The target is arylamine N-acetyltransferase from Actinomycetes.

Target sequence: MSGIDISAYLARLGLPAAPPSAEALAALHAAHVERVPFETLDRPPGIDPRRSLTRIVGQGRGGVCYHLNGAFHLLLRELGYRVGMHAAGVQSGYNPNPVGANGTHNVLTVSGLPAPGNPGGRWILDVGSGEGFHRPLPLAPGTYTQGPFTYRVRPSEATPGGWRVDYDRLESCSGVDFTLEEATTEQFAATFDRLADQEMSIFFVYGWVKRHHATGFDELIGCQLSAVGPAGRTTRTLTTAEDYLAALSQIFGLTLPHLTDEERHGIWERFHHIWTTRDFRKDMFPAGNRRHRPQGDRNRELSPQ

Starting minibinder: DDLDEKFADPARRMIQLIMAFLQWFGQKNSGDPGPPPKLDRPPTEDDFDDFAKRIKKQYPDSKPDHDMLDQ

Structure prediction before any mutation:
């Protein structure tokens, strides 16, 4: 298919081509969450899956959920899998209520791959969260272990007719709800723009990088690098461009090969400055709405746009 | 080790609280679950303080530190 470089994508994942199977799918998912991180080091102008794939393969980048699951959806289709995309919502750990399948996230499903422990042959996939689950989960009620992590799959209460994955207790989010209705990437375009400007703006302010592996998570927020696993969390602050860029390439697989040395150093300078001057209350409110609202702003809100 | 399960890193806890707040604010202004609605207005500092009070009531022993919220 024009514009899809499957061999280069598989090379990024460190995997050979293989026919569709549950085993091959698990290898693809595991490699993807380990080697193609969730990251907000820049803000792509959109979520088109072909552009996302080009950024991942040709620029050594990752992205947010729509970029990652969008590109992975294309890869799986080209490899011959029966893959669907679905609206989802990830419940943050301090939010007492699930958000339902409100489209603030997306997940994938693959069908037609029965295996021991999953005779129905449908699988839940998500390479777009930076945490979540390392390998596909059965789309069937149950409790499943993956290394030190435990996940529960069940019908969604917040999304009738949909499903829920309860995440392991070590994860920062509580779980994800999703519908089984088919979705396309275009359905999320307006949502991505809103999220990037509002609900997820803090991700882009500090520069988040996250990846999952078999026994834990690695996380870089601003200059703070953490490793999380069953033994606990270790955290250290990166204080040099050398250490920061080495973490991006060696831990997170962000090689950035078409950037100059000056451009890569500029990423460090931006996020180091933001982290060392951080003010969480100011930073969580974009400049246009960080302060209390003057009388003029209140009048503007009463005038329809 | 800088971290154990009994005492989470303060910066990480604040960021988790901010993420939860922004998500909760979207729910509060949207009504029912489903495709995300257009927000009526941007969130404010008062909205965050209201959310923080709710979290303090909901999770008294595991709630974010108030001193951390003022940083």
């Amino acid at each position: 298919m024009s514009g899809i470089d499957i061999s280069a994508y598989l090379a990024r994942l460190g995997l050979p081509a293989a026919p569709p199977s549950a085993e091959a799918l698990a290898a693809l998912h595991a490699a993807h969450v380990e080697r193609v991180p969730f990251e907000t080091l820049d803000r792509p102008p959109g979520i088109d899956p072909r552009r996302s794939l080009t950024r991942i393969v040709g620029q050594g980048r990752g992205g947010v959920c729509y970029h990652l699951n969008g590109a992975f959806h294309l890869l799986l289709r080209e490899l011959g899998y029966r893959v669907g995309m679905h609206a989802a919502g990830v419940q943050s750990g301090y939010n007492p209520n699930p958000v339902g399948a409100n489209g603030t996230h997306n997940v994938l499903t693959v069908s037609g791959l029965p295996a021991p422990g999953n005779p129905g042959g449908r699988w839940i996939l998500d390479v777009g969260s930076g945490e979540g689950f390392h390998r596909p989960l059965p789309l069937a009620p149950g409790t499943y272990t993956q290394g030190p992590f435990t996940y529960r799959v069940r019908p969604s209460e917040a999304t009738p007719g949909g499903w829920r994955v309860d995440y392991d207790r070590l994860e920062s989010c509580s779980g994800v709800d999703f519908t089984l209705e088919e979705a396309t990437t275009e359905q999320f375009a307006a949502t991505f723009d809103r999220l990037a400007d509002q609900e997820m703006s803090i991700f882009f302010v500090y520069g988040w990088v996250k990846r999952h592996h078999a026994t834990g998570f690695d996380e870089l927020i601003g200059c703070q690098l953490s490793a999380v696993g069953p033994a606990g969390r270790t955290t250290r602050t990166l204080t040099t461009a050398e250490d920061y860029l080495a973490a991006l390439s060696q831990i997170f697989g962000l090689t950035l090969p078409h950037l100059t040395d000056e451009e890569r150093h500029g990423i460090w300078e931006r996020f180091h400055h933001i982290w060392t001057t951080r003010d969480f209350r100011k930073d969580m409110f974009p400049a246009g709405n960080r302060r209390h609202r003057p009388q003029g702003d209140r009048n503007r809100e009463l005038s329809p746009q | 080790d800088d971290l154990d399960e009994k005492f989470a890193d303060p910066a990480r806890r604040m960021i988790q609280l901010i993420m939860a707040f922004l998500q909760w604010f979207g729910q509060k202004n949207s009504g029912d679950p489903g495709p995300p609605p257009k927000l009526d207005r941007p969130p404010t500092e008062d909205d965050f303080d209201d959310f923080a009070k709710r979290i303090k009531k909901q999770y008294p022993d595991s709630k974010p530190d108030h001193d951390m919220l003022d940083q």

Every structure and binding effect described here comes from computation, and none has been measured.

How would binding to the target shift if the binder took on Q27S+F48V?

It would likely weaken. Binder Q27, in helix 2, hydrogen-bonds to target N95 and the P98 backbone, while the shorter serine holds no steady contact. In helix 3, F48 lies against target R281 and M284; valine meets M284 and F285 instead, and the pose shifts. Either loss of reach could be responsible, and the starting design remains the incumbent.

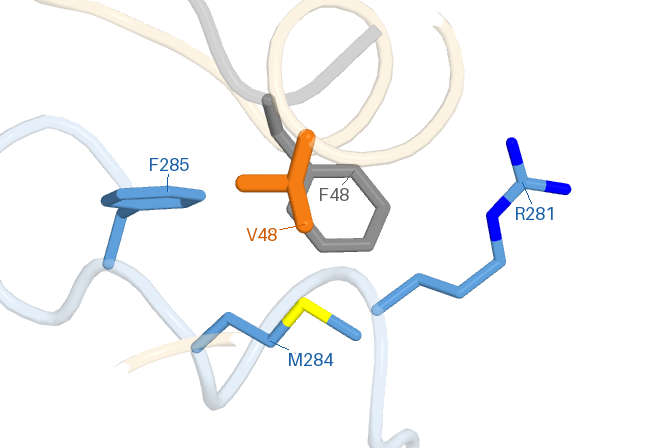
F48V near target R281, M284 and F285, with the old side chain gray, the new one orange and target residues blue. Each close-up shows one of several predicted models, with close polar atoms joined by dashes; the text follows the consensus of the predictions, so the two can differ.

Is Q16H+D49E likely to make the binder stickier toward the target?

No, likely less sticky. In the incumbent, helix 2 residue Q16 rests against target Y94, and helix 3 residue D49 forms a salt bridge with target R281. Glutamate keeps the charge but adds length, and histidine introduces a rigid ring. The candidate cannot be placed reliably, so the cause is unclear, and it is dropped.

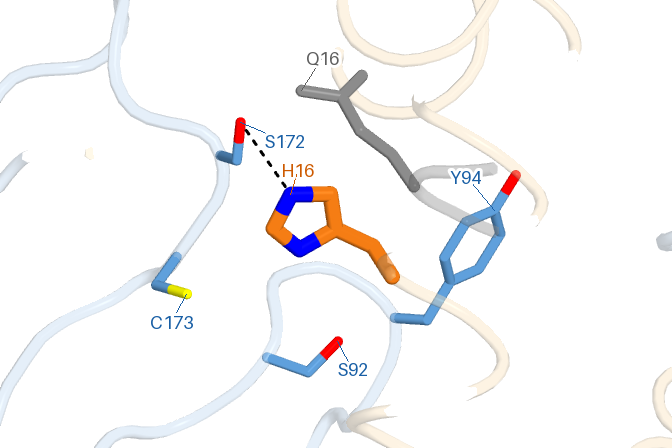
Q16H near target S92, Y94, S172 and C173.

Does G34Q+F48L leave the binder's affinity intact?

No, predicted affinity drops sharply. Binder G34, in a loop, only grazes target A101 and N102. Glutamine there may restrict the backbone, while leucine at 48 removes the broad ring lying against target R281 and M284. With no dependable pose, both explanations are inferences. The incumbent stays.

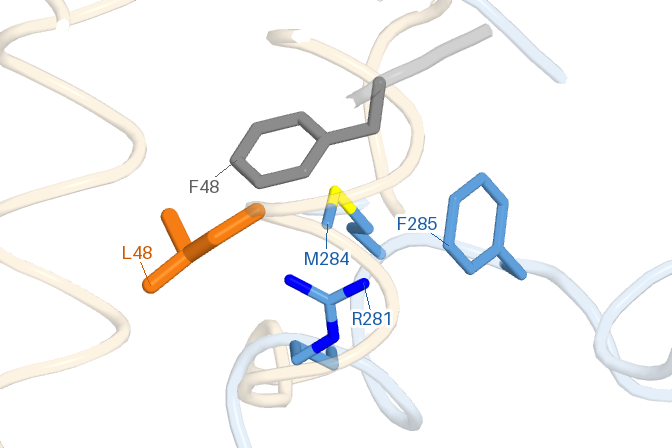
F48L overlaid on the earlier design's pose, near target R281, M284 and F285.

Does A20R+F48Q help or hurt?

It is predicted to hurt badly. Binder A20, in helix 2, sits against target Y94 and N95, where a long, charged arginine may not fit. Glutamine at 48 also puts a polar group beside the greasy target M284. No trustworthy pose emerges to separate these possibilities, and neither swap is kept.

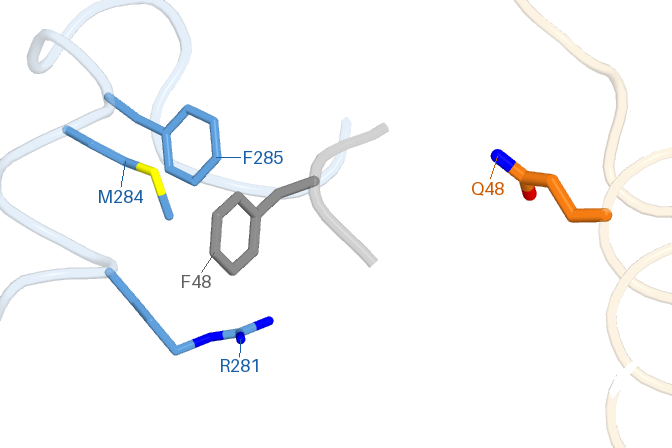
F48Q overlaid on the earlier design's pose, near target R281, M284 and F285.

How would binding shift if the binder took on L17F+E45K?

It would likely weaken greatly. Binder L17, in helix 2, touches target Y94, while E45, in helix 3, lies against target F285 and forms a salt bridge with R281. Lysine would turn that attraction into repulsion, a plausible cause, although the bulkier F17 may contribute. The candidate's placement is uncertain, and it is discarded.

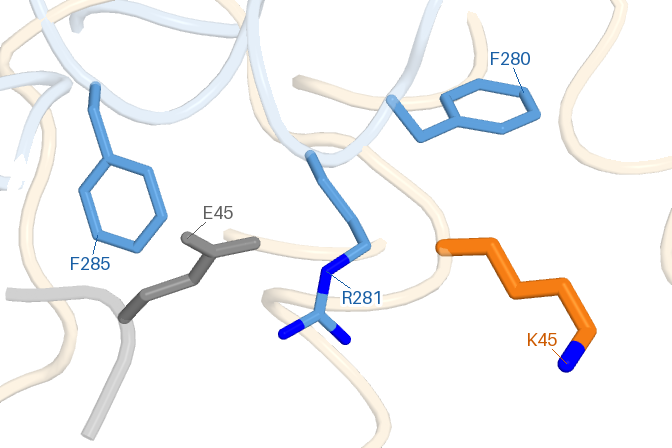
E45K overlaid on the earlier design's pose, near target F280, R281 and F285.

Is I15V+L22F+D32Y+G34S likely to make the binder stickier?

Yes, likely stickier. In helix 2, the smaller V15 keeps target W208 and I221, gives up Y206, W275 and F280, and picks up F203. F22 lies against target E199, as leucine did. In the binder's loop, D32 has no steady partner, whereas Y32 hydrogen-bonds to the target's P98 backbone and leans on V99. S34 only brushes target N102.

The tyrosine's added grip and a reseating of valine in its hydrophobic patch are both plausible gains, but neither is isolated. The whole set passes into the new incumbent.

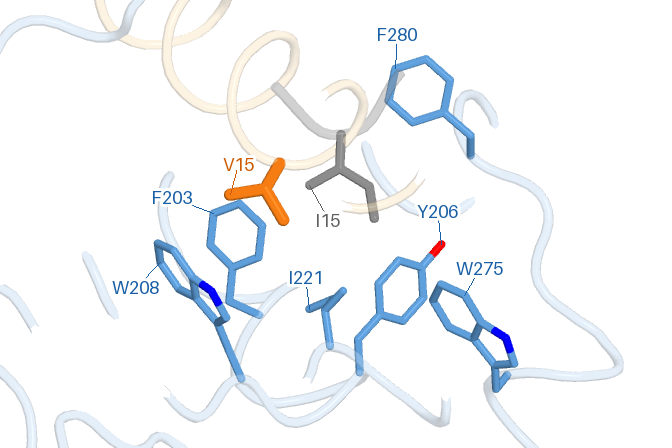
I15V near target F203, Y206, W208, I221, W275 and F280.

Does L39S+Q71I leave the binder's affinity intact?

Yes, predicted affinity is about the same. Binder loop residue L39 only skims target Q198 and E199, and serine loses that touch. At the binder's C-terminus, isoleucine reaches target R281, where glutamine has no lasting contact. These changes may be too peripheral to matter, or they may cancel. The incumbent is retained.

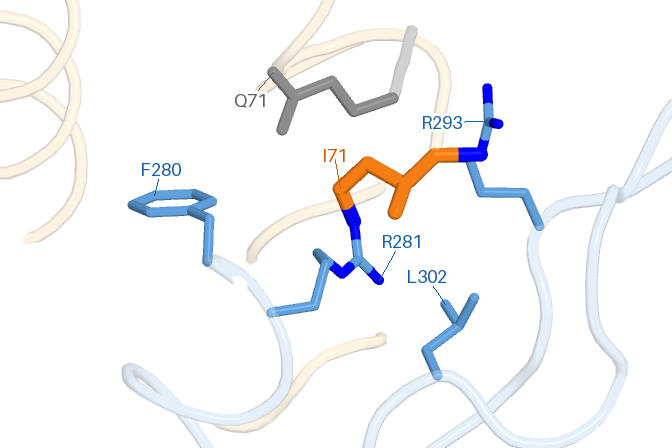
Q71I near target F280, R281, R293 and L302.

Does L3I+R12T help or hurt?

It is predicted to help. In helix 1, L3 grazes target G93, while I3 settles against Y94. In helix 2, R12 forms salt bridges with target E131 and E219 but also sits near the positive R233. Threonine gives up those bridges and hydrogen-bonds to both E219 and R233, and binder D9 gains a salt bridge with R233.

A small, neutral hydroxyl may suit this patch of mixed charges better than arginine, though I3 could share the credit. This candidate becomes the incumbent.

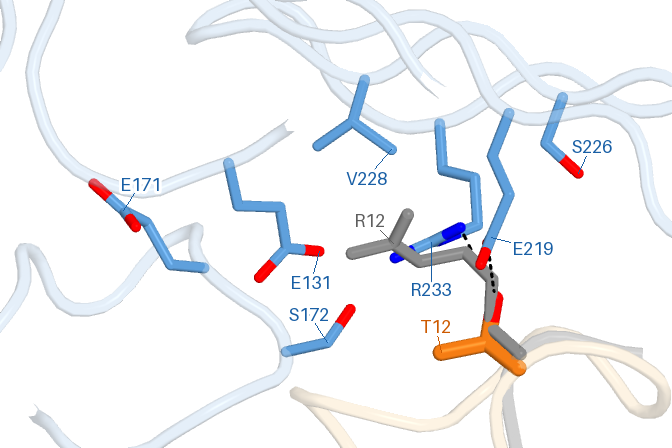
R12T near target E131, E171, S172, E219, S226, V228 and R233.

How would binding shift if the binder took on A11Q+R13K?

It would likely weaken. Both swaps lie in helix 2. A11 nestles against target I221 and Q224; glutamine keeps Q224, loses I221, reaches W275 and hydrogen-bonds to R278. Position 13 hardly reaches target Y94 with either side chain. Elsewhere, the bridge from binder D9 to target R233 disappears, so the larger residue at 11 may unsettle its neighbors despite its new bond. Neither swap carries forward.

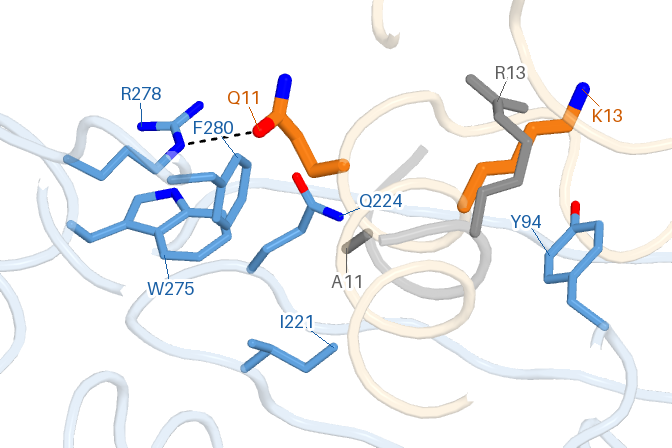
A11Q+R13K near target Y94, I221, Q224, W275, R278 and F280.

Is Q16F+F22L+P33V+F48L likely to make the binder stickier?

No, likely far less sticky. In the incumbent, Q16 hydrogen-bonds to target S92 and the G93 backbone, which a phenylalanine side chain cannot do. The other swaps remove the ring beside target E199, the rigid loop proline against V99 and G100, and the ring spanning F280, R281, M284 and F285. The candidate has no reliable pose to show which loss matters most, and it is set aside.

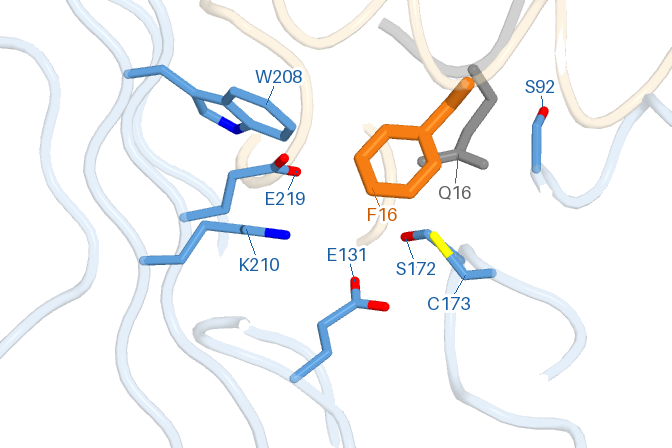
Q16F overlaid on the earlier design's pose, near target S92, E131, S172, C173, W208, K210 and E219.

Does A11V+L17F+A20L+T44S leave the binder's affinity intact?

No, predicted affinity falls steeply. Each helix 2 swap adds bulk and reach: V11 adds target W275, F17 adds M284 and F285, and L20 adds N95. In the loop, T44 touches target N289, whereas serine only grazes F285. The pose shifts, parting binder I3 from target Y94 and binder T12 from its bond to E219. The extra bulk may push the helix out of its seat, and the incumbent stands.

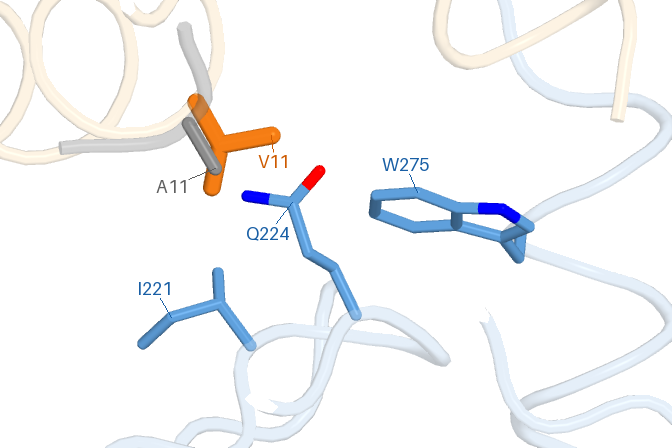
A11V near target I221, Q224 and W275.

Does Q16E+D65T help or hurt?

It is predicted to help. Binder E16, shaped much like glutamine, preserves the hydrogen bonds to target S92 and the G93 backbone and stays against S172, though it leaves Y94. In helix 4, D65 simply touches target Y94, while T65 also hydrogen-bonds to it. Binder R13 now rests against that tyrosine too. A better hold on Y94 could explain the gain, but the swaps are not tested apart. Both enter the new incumbent.

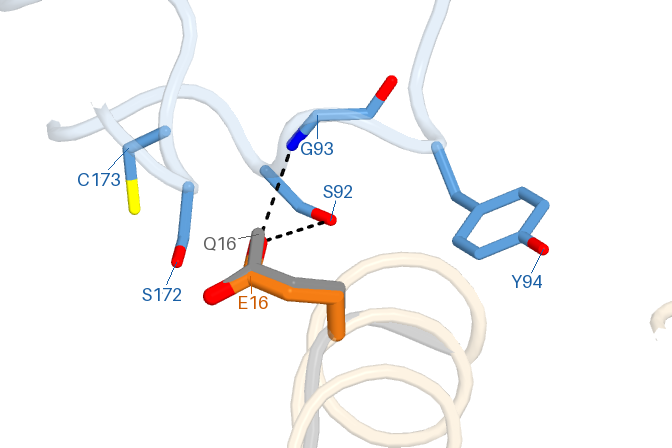
Q16E near target S92, G93, Y94, S172 and C173.

How would binding shift if the binder took on F21L+F48T?

It would likely weaken greatly. Binder F21, in helix 2, and F48 both meet target F285, and F48 also covers F280, R281 and M284. Shrinking both rings probably leaves this largely hydrophobic surface poorly covered, although no dependable pose is available to confirm it. The incumbent holds.

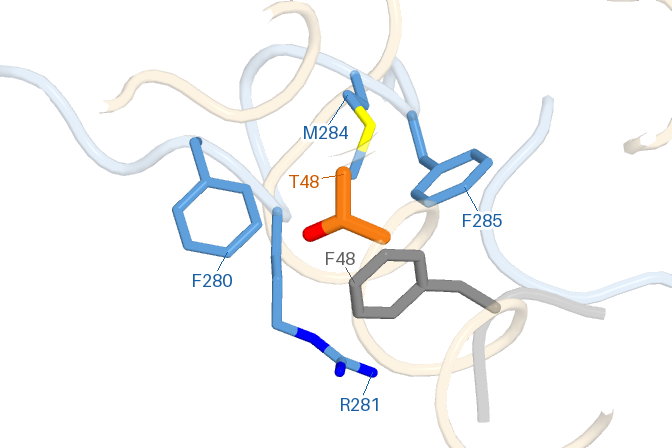
F48T overlaid on the earlier design's pose, near target F280, R281, M284 and F285.

Is D2L+L17F likely to make the binder stickier?

No, likely less sticky. Binder D2, in helix 1, has no steady contact, and leucine merely brushes target R169. F17 lies against target Y94 just as leucine does, while binder M19 loses its contact with target S92. The contacts do not clearly explain the decline, and the candidate is dropped.

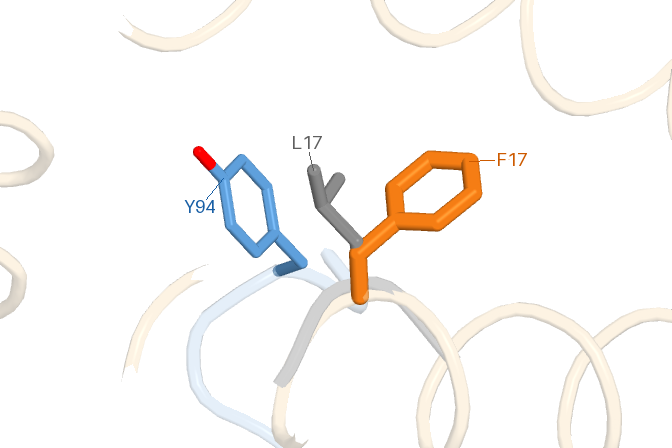
L17F near target Y94.

The best design overall is the incumbent, carrying L3I+R12T+I15V+Q16E+L22F+D32Y+G34S+D65T. It has a confidently modelled interface and is predicted to bind far better than the start.

Final sequence: DDIDEKFADPATRMVELIMAFFQWFGQKNSGYPSPPPKLDRPPTEDDFDDFAKRIKKQYPDSKPTHDMLDQ

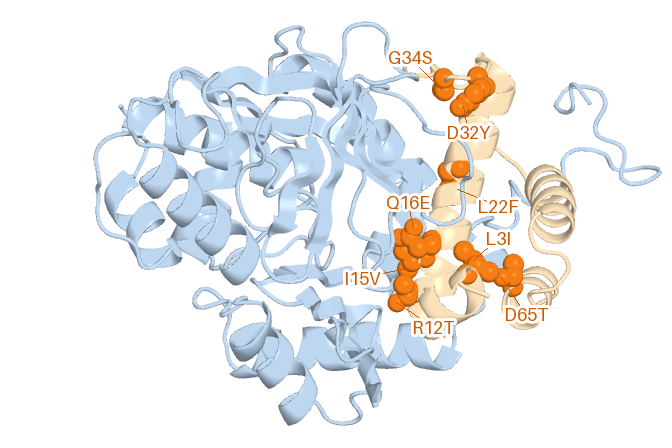
The final complex, with the target pale blue, the binder pale orange and side chains that differ from the start as orange spheres.

The predictions favor a binder anchored by a snug helix 2. Its hydrophobic M14, V15, I18 and M19 cover the patch around target F203, W208, I221 and F280. Small side chains seem to suit binder positions 11 and 20, and leucine seems preferable to phenylalanine at 17. Polar positions call for matched partners: threonine at 12 for target E219 and R233, glutamate or glutamine at 16 for S92 and G93, and glutamines at 23 and 27 for N95 and the nearby backbone.

Around that helix, the predictions favor phenylalanine at binder 21 and 48 against target F285, acidic residues at 45, 46 and 49 near the target's arginines, tyrosine at 32 beside P98, and I3 and T65 against Y94. They argue against replacing F48, enlarging 11, 17 or 20, putting a ring at 16, or reversing the charge at 45. Because every candidate combines swaps, each of these single-position preferences remains an inference.